# Reshaping a nanobody against an anti-sigma factor antagonist

Our target was an anti-sigma factor antagonist from Pseudomonadota.

Target sequence: MAFSTIVEMNGREAWITLDGELDAGVAGEFRQAIEQVAQHKPEKLVLFASKLQFMASAGLRVLVFAKQHMGREVSIHVVGASGPVLNTLLMSGFDQSVYLQESYP

Starting nanobody, numbered sequentially along the chain: QVQLVESGGGLVQPGGSLRLSCAASGFAIEFHDMYWVRQAPGKGPEWLSHMDAYDGSTKYTDSVKGRFTISRDNAKNTLYLQMNSLKPDDTAVYYCVANLGLNGPNYYWGQGTQVTVSS

This is the structural model for those sequences.
């Protein structure tokens, strides 16, 4: 219920804003946003996570999907993750797999 | 902080079995490509088995297919290699390997566990 995505292409960059609680029930919406932007073959995927309050393991699986689906040439940036979301990303090892940043650029 | 620790190696007779374990810390194995690699004395590394980061699907090199099984226990953050029908040619140091890479591979290796298959 309390989850939304906003998708925007900005030149060669795909921007997805994540808002609310990303649990197993809504992980499909996140995956669909990834599939949508991947068709444009962007150079960067930028996930704005400052309003993301929670991310379950299903959300992490969508990040694995994004890495595999978009290819190694596409850098993935997670911007503004904090609290439980940041801890989840760090404990799972995604700090090695995506660029974790406070702000963007 | 990323650490991989293999165990379960030892001396075994031809035809025997062993189960290797790889205890991981500093990351969650469920979300990353995991491998078993072996290196026999005087030879290059042989990448034996792979467990896929996304769906956990498994692949094996021909020399071990049907005899070795890669598996994991995500709750224990531990990767396994069940080795059956062991042959003297399986004698090697066995390594657990994880790829945590961003834009390209970033491999982390354990210290390895020795497996010796001899009469």
């Amino acid at each position: 219920m309390a989850f939304s995505t906003i998708v925007e292409m900005n030149g060669r960059e795909a921007w997805i804003t994540l808002d609310g609680e990303l649990d197993a029930g809504v992980a499909g919406e996140f995956r669909q946003a990834i599939e949508q932007v991947a068709q444009h073959k962007p150079e960067k995927l930028v996930l704005f996570a400052s309003k993301l309050q929670f991310m379950a393991s299903a959300g992490l699986r969508v990040l694995v999907f994004a890495k595999q689906h978009m290819g190694r040439e596409v850098s993935i940036h997670v911007v503004g993750a904090s609290g439980p979301v940041l801890n989840t990303l760090l404990m799972s090892g995604f700090d090695q797999s995506v660029y974790l940043q406070e702000s963007y650029p | 902080q990323v650490q991989l620790v293999e165990s379960g190696g030892g001396l075994v007779q031809p035809g025997g079995s062993l189960r290797l374990s790889c205890a991981a810390s500093g990351f969650a194995i469920e979300f990353h490509d995991m491998y078993w690699v072996r290196q026999a004395p005087g030879k290059g590394p042989e990448w034996l088995s792979h467990m896929d980061a996304y769906d956990g699907s498994t692949k094996y090199t021909d020399s071990v297919k049907g005899r070795f099984t890669i598996s994991r226990d995500n709750a224990k953050n531990t990767l396994y290699l069940q080795m059956n029908s062991l042959k003297p040619d399986d004698t090697a140091v066995y390594y657990c390997v994880a790829n945590l890479g961003l834009n390209g591979p970033n491999y982390y290796w354990g210290q390895g566990t020795q497996v010796t298959v001899s009469s």

None of these binders was made or tested; all structures and binding effects are predictions.

## F31L, D52N and L102G

In the first trial, with F31L, D52N and L102G made together, predicted affinity fell sharply. The binder's F31, in CDR1, had rested against the target's S57, L60, V64 and F94; leucine no longer reached S57. In CDR2, N52 gained a hydrogen bond to the target's Q68, but in CDR3, glycine gave up L102's packing on target residues S97, V98 and Y99. The pose shifted, and we could not single out one replacement, so the starting design stayed.

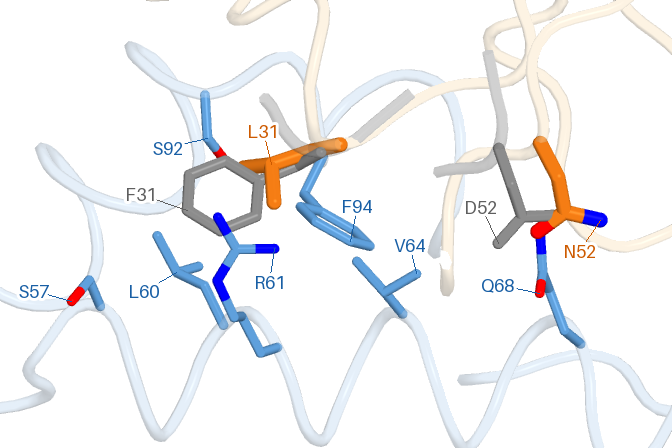
F31L and D52N near the target's L60, V64, Q68 and F94, with old side chains gray, new ones orange and target residues blue. These views use one predicted model apiece and draw its polar contacts as dashes; a bond that most other predictions lack is treated as absent in the text.

## D52L

D52L made predicted binding much weaker. The aspartate had only grazed the target's Q68, and leucine found no steady partner. Elsewhere, the binder gained some contacts but lost packing on the target's S57, R61 and S92. Perhaps a greasy side chain here disturbed how the loops sat.

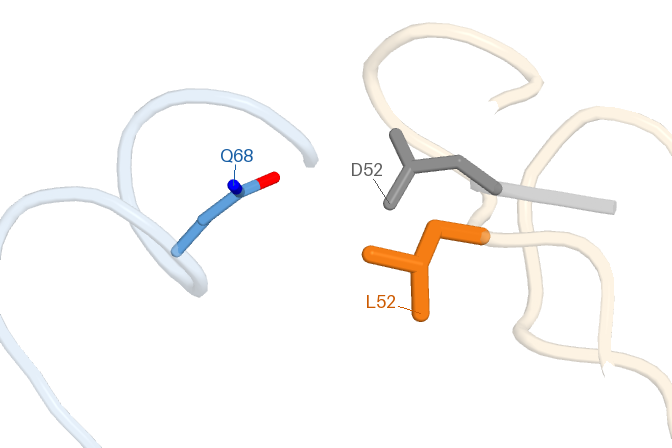
D52L beside the target's Q68.

## F31P, G101L and Y108D

Against the best design so far, F31P, G101L and Y108D were predicted to leave a far poorer binder. They removed the ring at 31 and changed two CDR3 residues that had hydrogen-bonded to the target's K67 and Q96. No reliable complex emerged, so we had no new contacts to read.

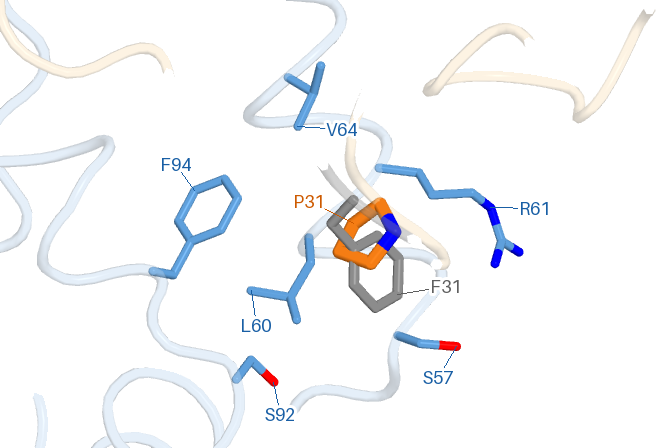
F31P with the target's S57, L60, V64 and F94.

## N106Y

N106Y rendered the binder less potent in the prediction. In CDR3, N106 had hydrogen-bonded to the target's Q96, whereas tyrosine merely brushed it. The binder's G101 also lost its bond to the target's K67. A short amide probably fitted this spot better than a ring.

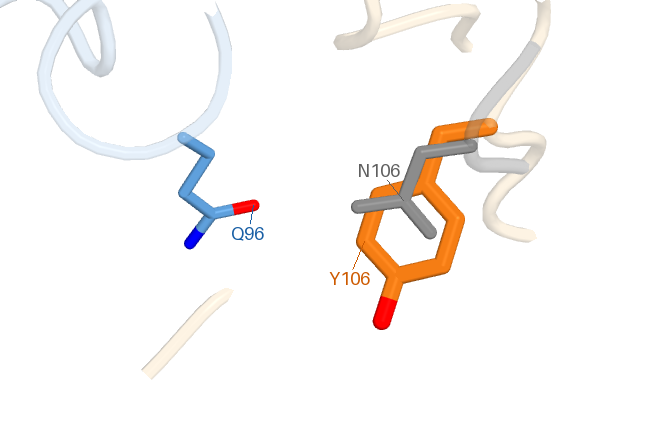
N106Y beside the target's Q96.

## L100R

With L100R in CDR3, predicted affinity slipped. Arginine kept leucine's packing on the target's Q96 and backbone bond to S97, adding contacts with G93 and a salt bridge to D95. However, the binder's Y108 lost its bond to Q96, and its framework R72 came near the target's similarly charged R61. Those costs may have outweighed the salt bridge.

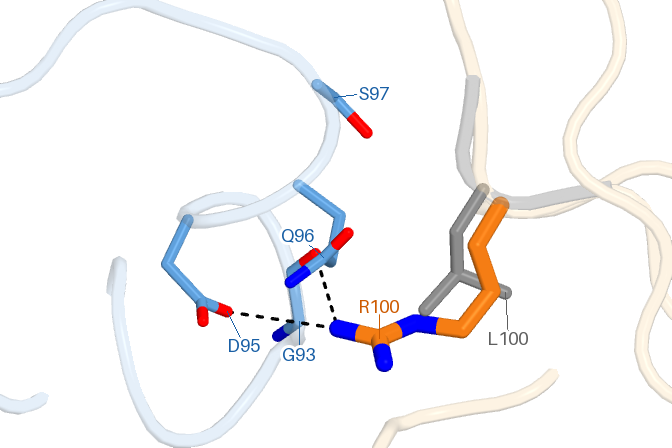
L100R among the target's G93, D95, Q96 and S97.

## L102F

L102F made little difference to predicted binding and was not kept. Leucine had lain against the target's S97, V98 and Y99, with a backbone bond to Q96; phenylalanine lay against K67, V74, I76 and S97. Apparently, one set of contacts paid for the other.

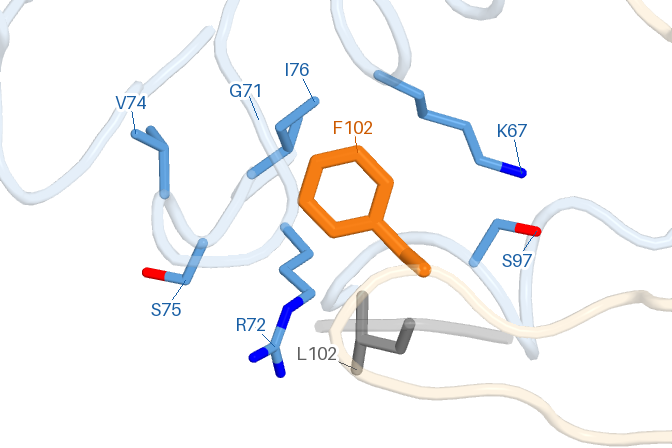
L102F near the target's K67, V74, I76 and S97.

## H32F, N99T and L100R

Compared with the best design so far, H32F, N99T and L100R were predicted to give a much poorer binder. In CDR1, H32 had hydrogen-bonded to the backbone of the target's S92; phenylalanine, unable to do that, leaned on G93. Position 99, in CDR3, still had no steady partner, and R100 only packed on the target's Q96. Arginine had already hurt alone, but the other replacements' shares were unclear.

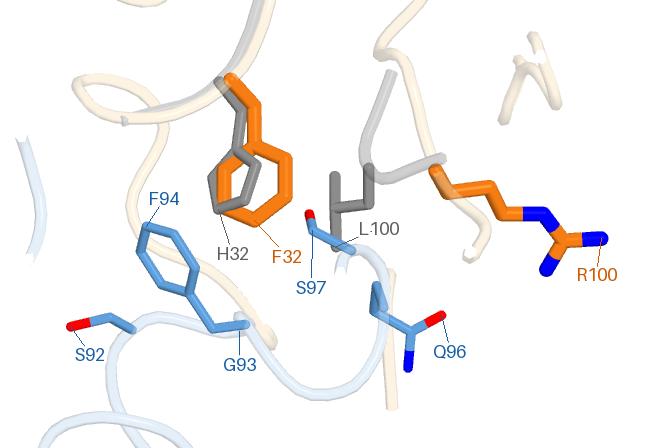
H32F and L100R near the target's S92, G93 and Q96.

## F31I

F31I rendered the binder far less potent in the prediction, with no dependable pose. Isoleucine is hydrophobic too, but it branches near the backbone and probably could not cover the target's L60, V64 and F94 as the flat ring had.

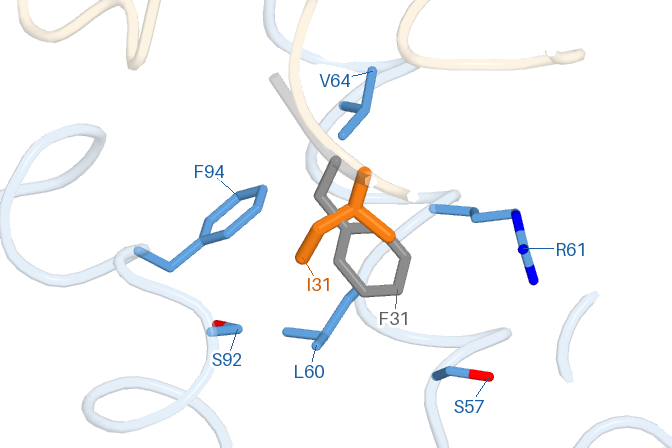
F31I facing the target's L60, V64 and F94.

## F31M

Where F31M was made, modelled affinity declined. Methionine kept the target's L60 and F94 and touched R61, but let go of S57 and V64. The binder's E30 also lost its salt bridge to R61. A flexible chain seemed only a partial substitute for the ring.

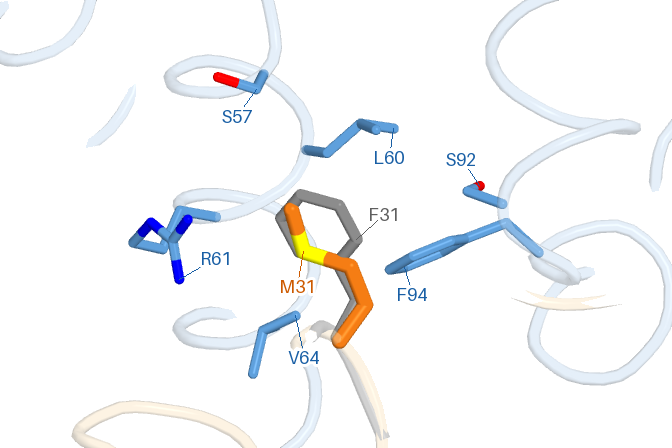
F31M among the target's S57, L60, R61, V64 and F94.

## E30D

E30D left predicted binding about the same. This shorter CDR1 acid kept the salt bridge to the target's R61 and added a backbone hydrogen bond. The binder's F31 and A53 also engaged R61, without a clear benefit, so glutamate stayed.

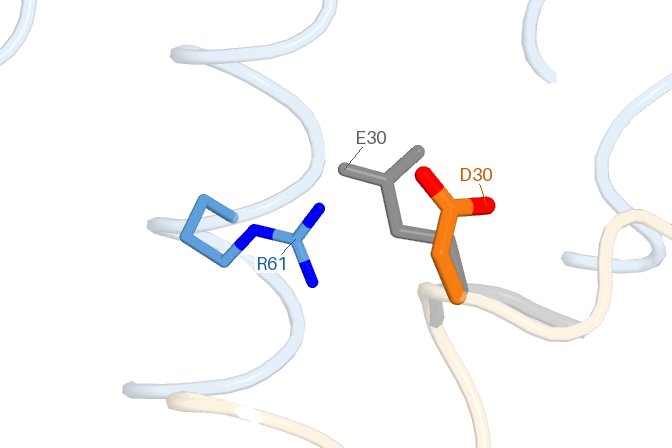
E30D beside the target's R61.

## E30S

Against the best design so far, E30S was predicted to leave the binder essentially unchanged, and it was not kept. Serine lost the salt bridge, while the same new contacts formed with the target's R61. So a negative charge here appeared dispensable.

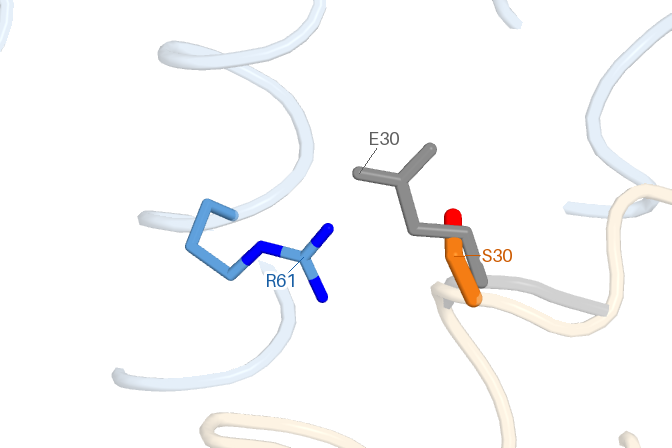
E30S beside the target's R61.

## D52Y

D52Y rendered the binder less potent in the model. Tyrosine lost aspartate's light touch on the target's Q68, and packing on the target's R61 passed from the binder's Y54 to F31. These contacts explained little, though both larger replacements had now hurt.

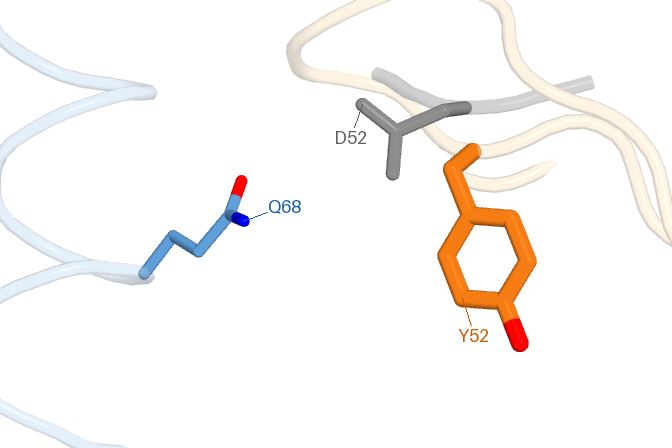
D52Y near the target's Q68.

## H32T, Y54V and G101T

Where H32T, Y54V and G101T were combined, predicted affinity dropped steeply. T32 lost the bond to the target's S92. In CDR2, Y54 had bonded to the target's R31 and R61 and packed on R61, V64 and F65; valine touched V64, F65 and Q68, leaving both arginines. T101 kept the backbone bond to the target's K67 and touched R72. The lost hydrogen bonds may have mattered, but no replacement was isolated.

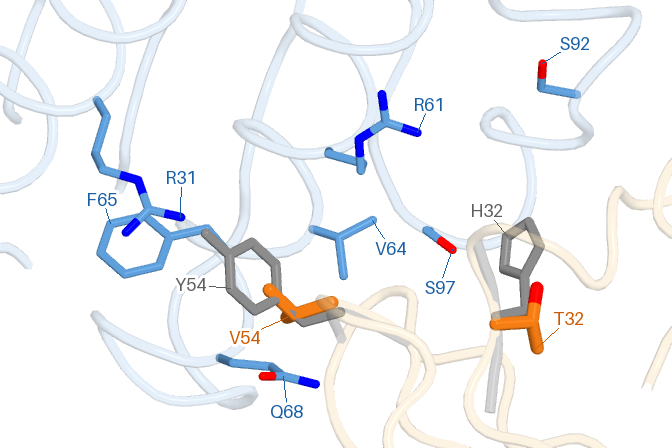
Y54V and H32T with the target's R31, R61, V64, F65 and S92.

## F31L, L100I and L102F

F31L, L100I and L102F made predicted binding much weaker, and no trustworthy pose remained. All three positions stayed hydrophobic but changed shape. L102F alone had been neutral, which cast suspicion on losing the ring at 31 or altering the residue against the target's Q96.

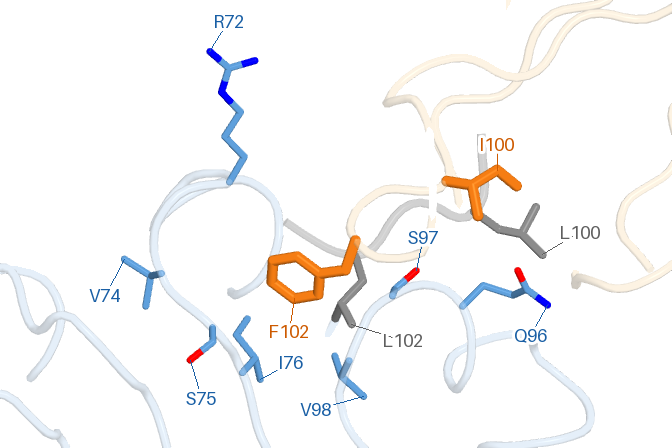
L102F and L100I near the target's V74, I76, Q96 and S97.

## H32S

Relative to the best design so far, H32S was predicted to leave a poorer binder. Serine, probably too short, lost histidine's bond to the target's S92 backbone. The binder's L102 also gave up the target's Q96 and Y99 while gaining K67.

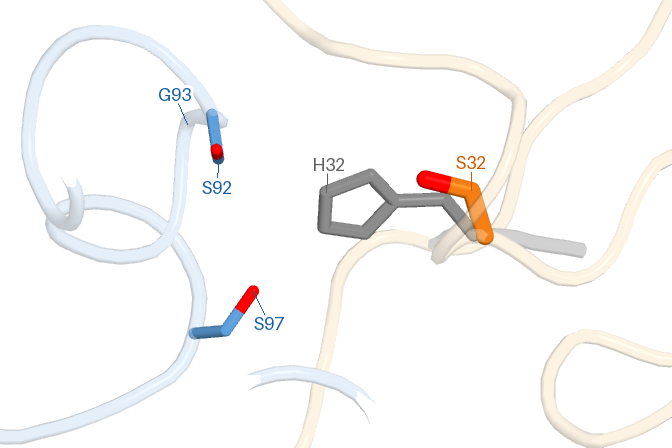
H32S near the target's S92 and G93.

## E30Y, Y54L and L100F

E30Y, Y54L and L100F rendered the binder more potent in the prediction, and all three were carried forward. Y30 traded the salt bridge for hydrogen bonds and packing on the target's R61. L54 lost tyrosine's hydrogen bonds but covered the target's R61, V64, F65 and Q68. F100 kept leucine's contacts with the target's Q96 and S97.

The binder's V2 and F31 gained packing, although three CDR3 contacts disappeared. A closer nonpolar fit may have helped, but the credit belonged to the set.

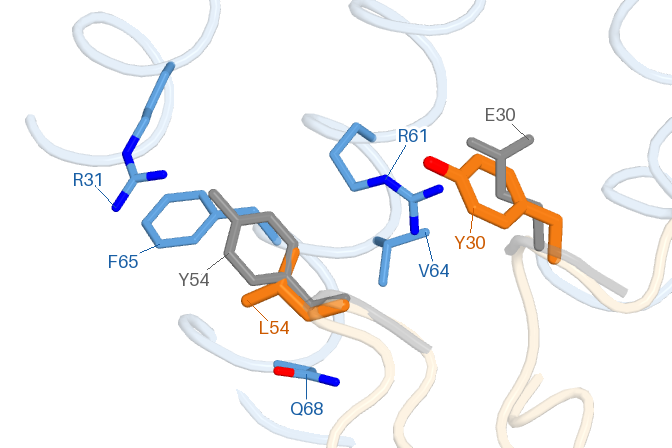
Y54L and E30Y with the target's R31, R61, V64, F65 and Q68.

## Y30T

With Y30T, predicted affinity climbed, giving a new best design so far. Threonine kept both hydrogen bonds to the target's R61 and shed the ring's packing. A compact hydroxyl-bearing residue may have held that arginine with less crowding.

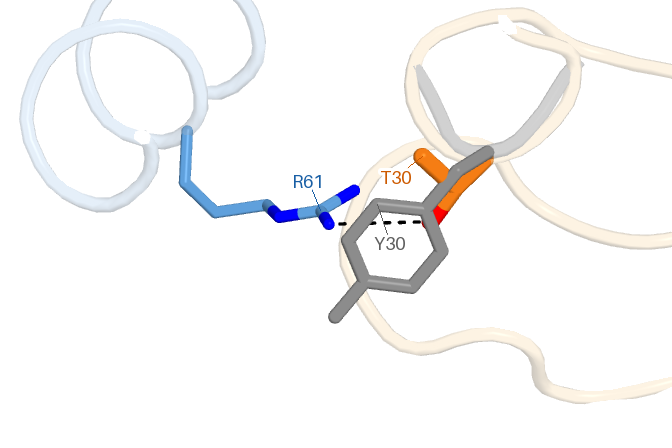
Y30T beside the target's R61.

## H32D

H32D made predicted binding far weaker. Aspartate formed a salt bridge with the target's K67 but abandoned S92 and G93. The binder also lost A28's packing on S92, F31's on S57 and G101's bond to K67. Once again, a new charge pair seemed not to repay the contacts it displaced.

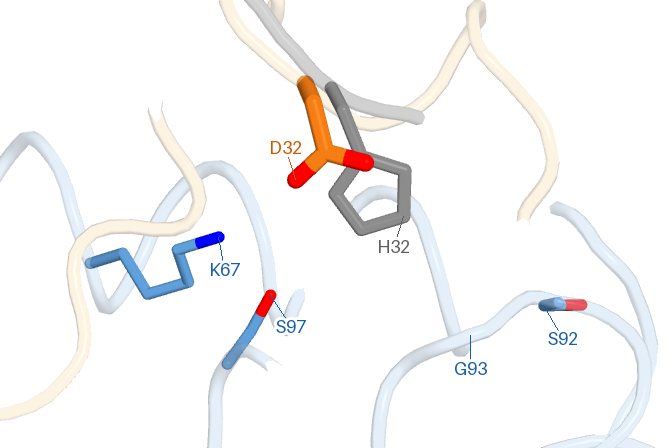
H32D with the target's K67, S92 and G93.

## N99L

Against the best design so far, N99L was predicted to leave a better binder, and it was kept. Asparagine had had no steady partner; leucine packed on the target's R72, probably along its nonpolar stem. The binder's G101 gained a backbone bond to the target's Q96, and these gains apparently outweighed lost contacts with Q68, S92 and S97.

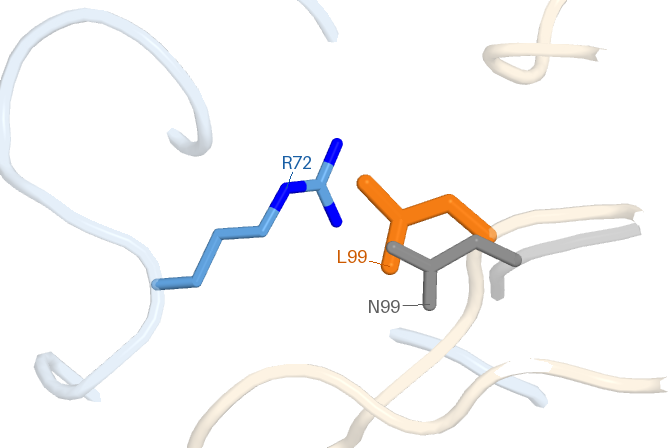
N99L beside the target's R72.

## What this target wants

The best design overall carried E30T, Y54L, N99L and L100F, and was predicted to bind far better than the start.

Final sequence: QVQLVESGGGLVQPGGSLRLSCAASGFAITFHDMYWVRQAPGKGPEWLSHMDALDGSTKYTDSVKGRFTISRDNAKNTLYLQMNSLKPDDTAVYYCVALFGLNGPNYYWGQGTQVTVSS

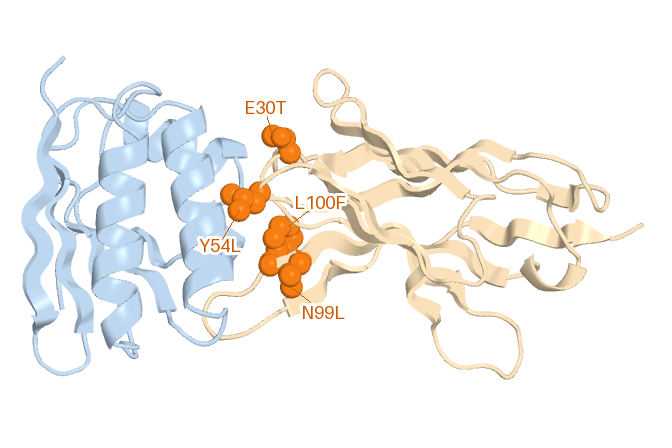
The final complex, with the target pale blue, the binder pale orange and side chains that differ from the start as orange spheres.

The predictions favored keeping two CDR1 anchors: F31 on the target's L60, V64 and F94, and H32 bonded to the S92 backbone. Every design that replaced either was predicted to bind worse. At binder position 30, they favored threonine's hydrogen bonds to the target's R61, with no need for an acid.

They also favored leucine at 99 against the target's R72. Leucine at 54, on the target's V64 and F65, and phenylalanine at 100, on Q96, were supported only as part of a combined change. Position 102 accepted either leucine or phenylalanine near the target's S97.

The predictions argued against bulky side chains at binder position 52, tyrosine at 106, and salt bridges from 32 or 100 that came at the cost of existing contacts.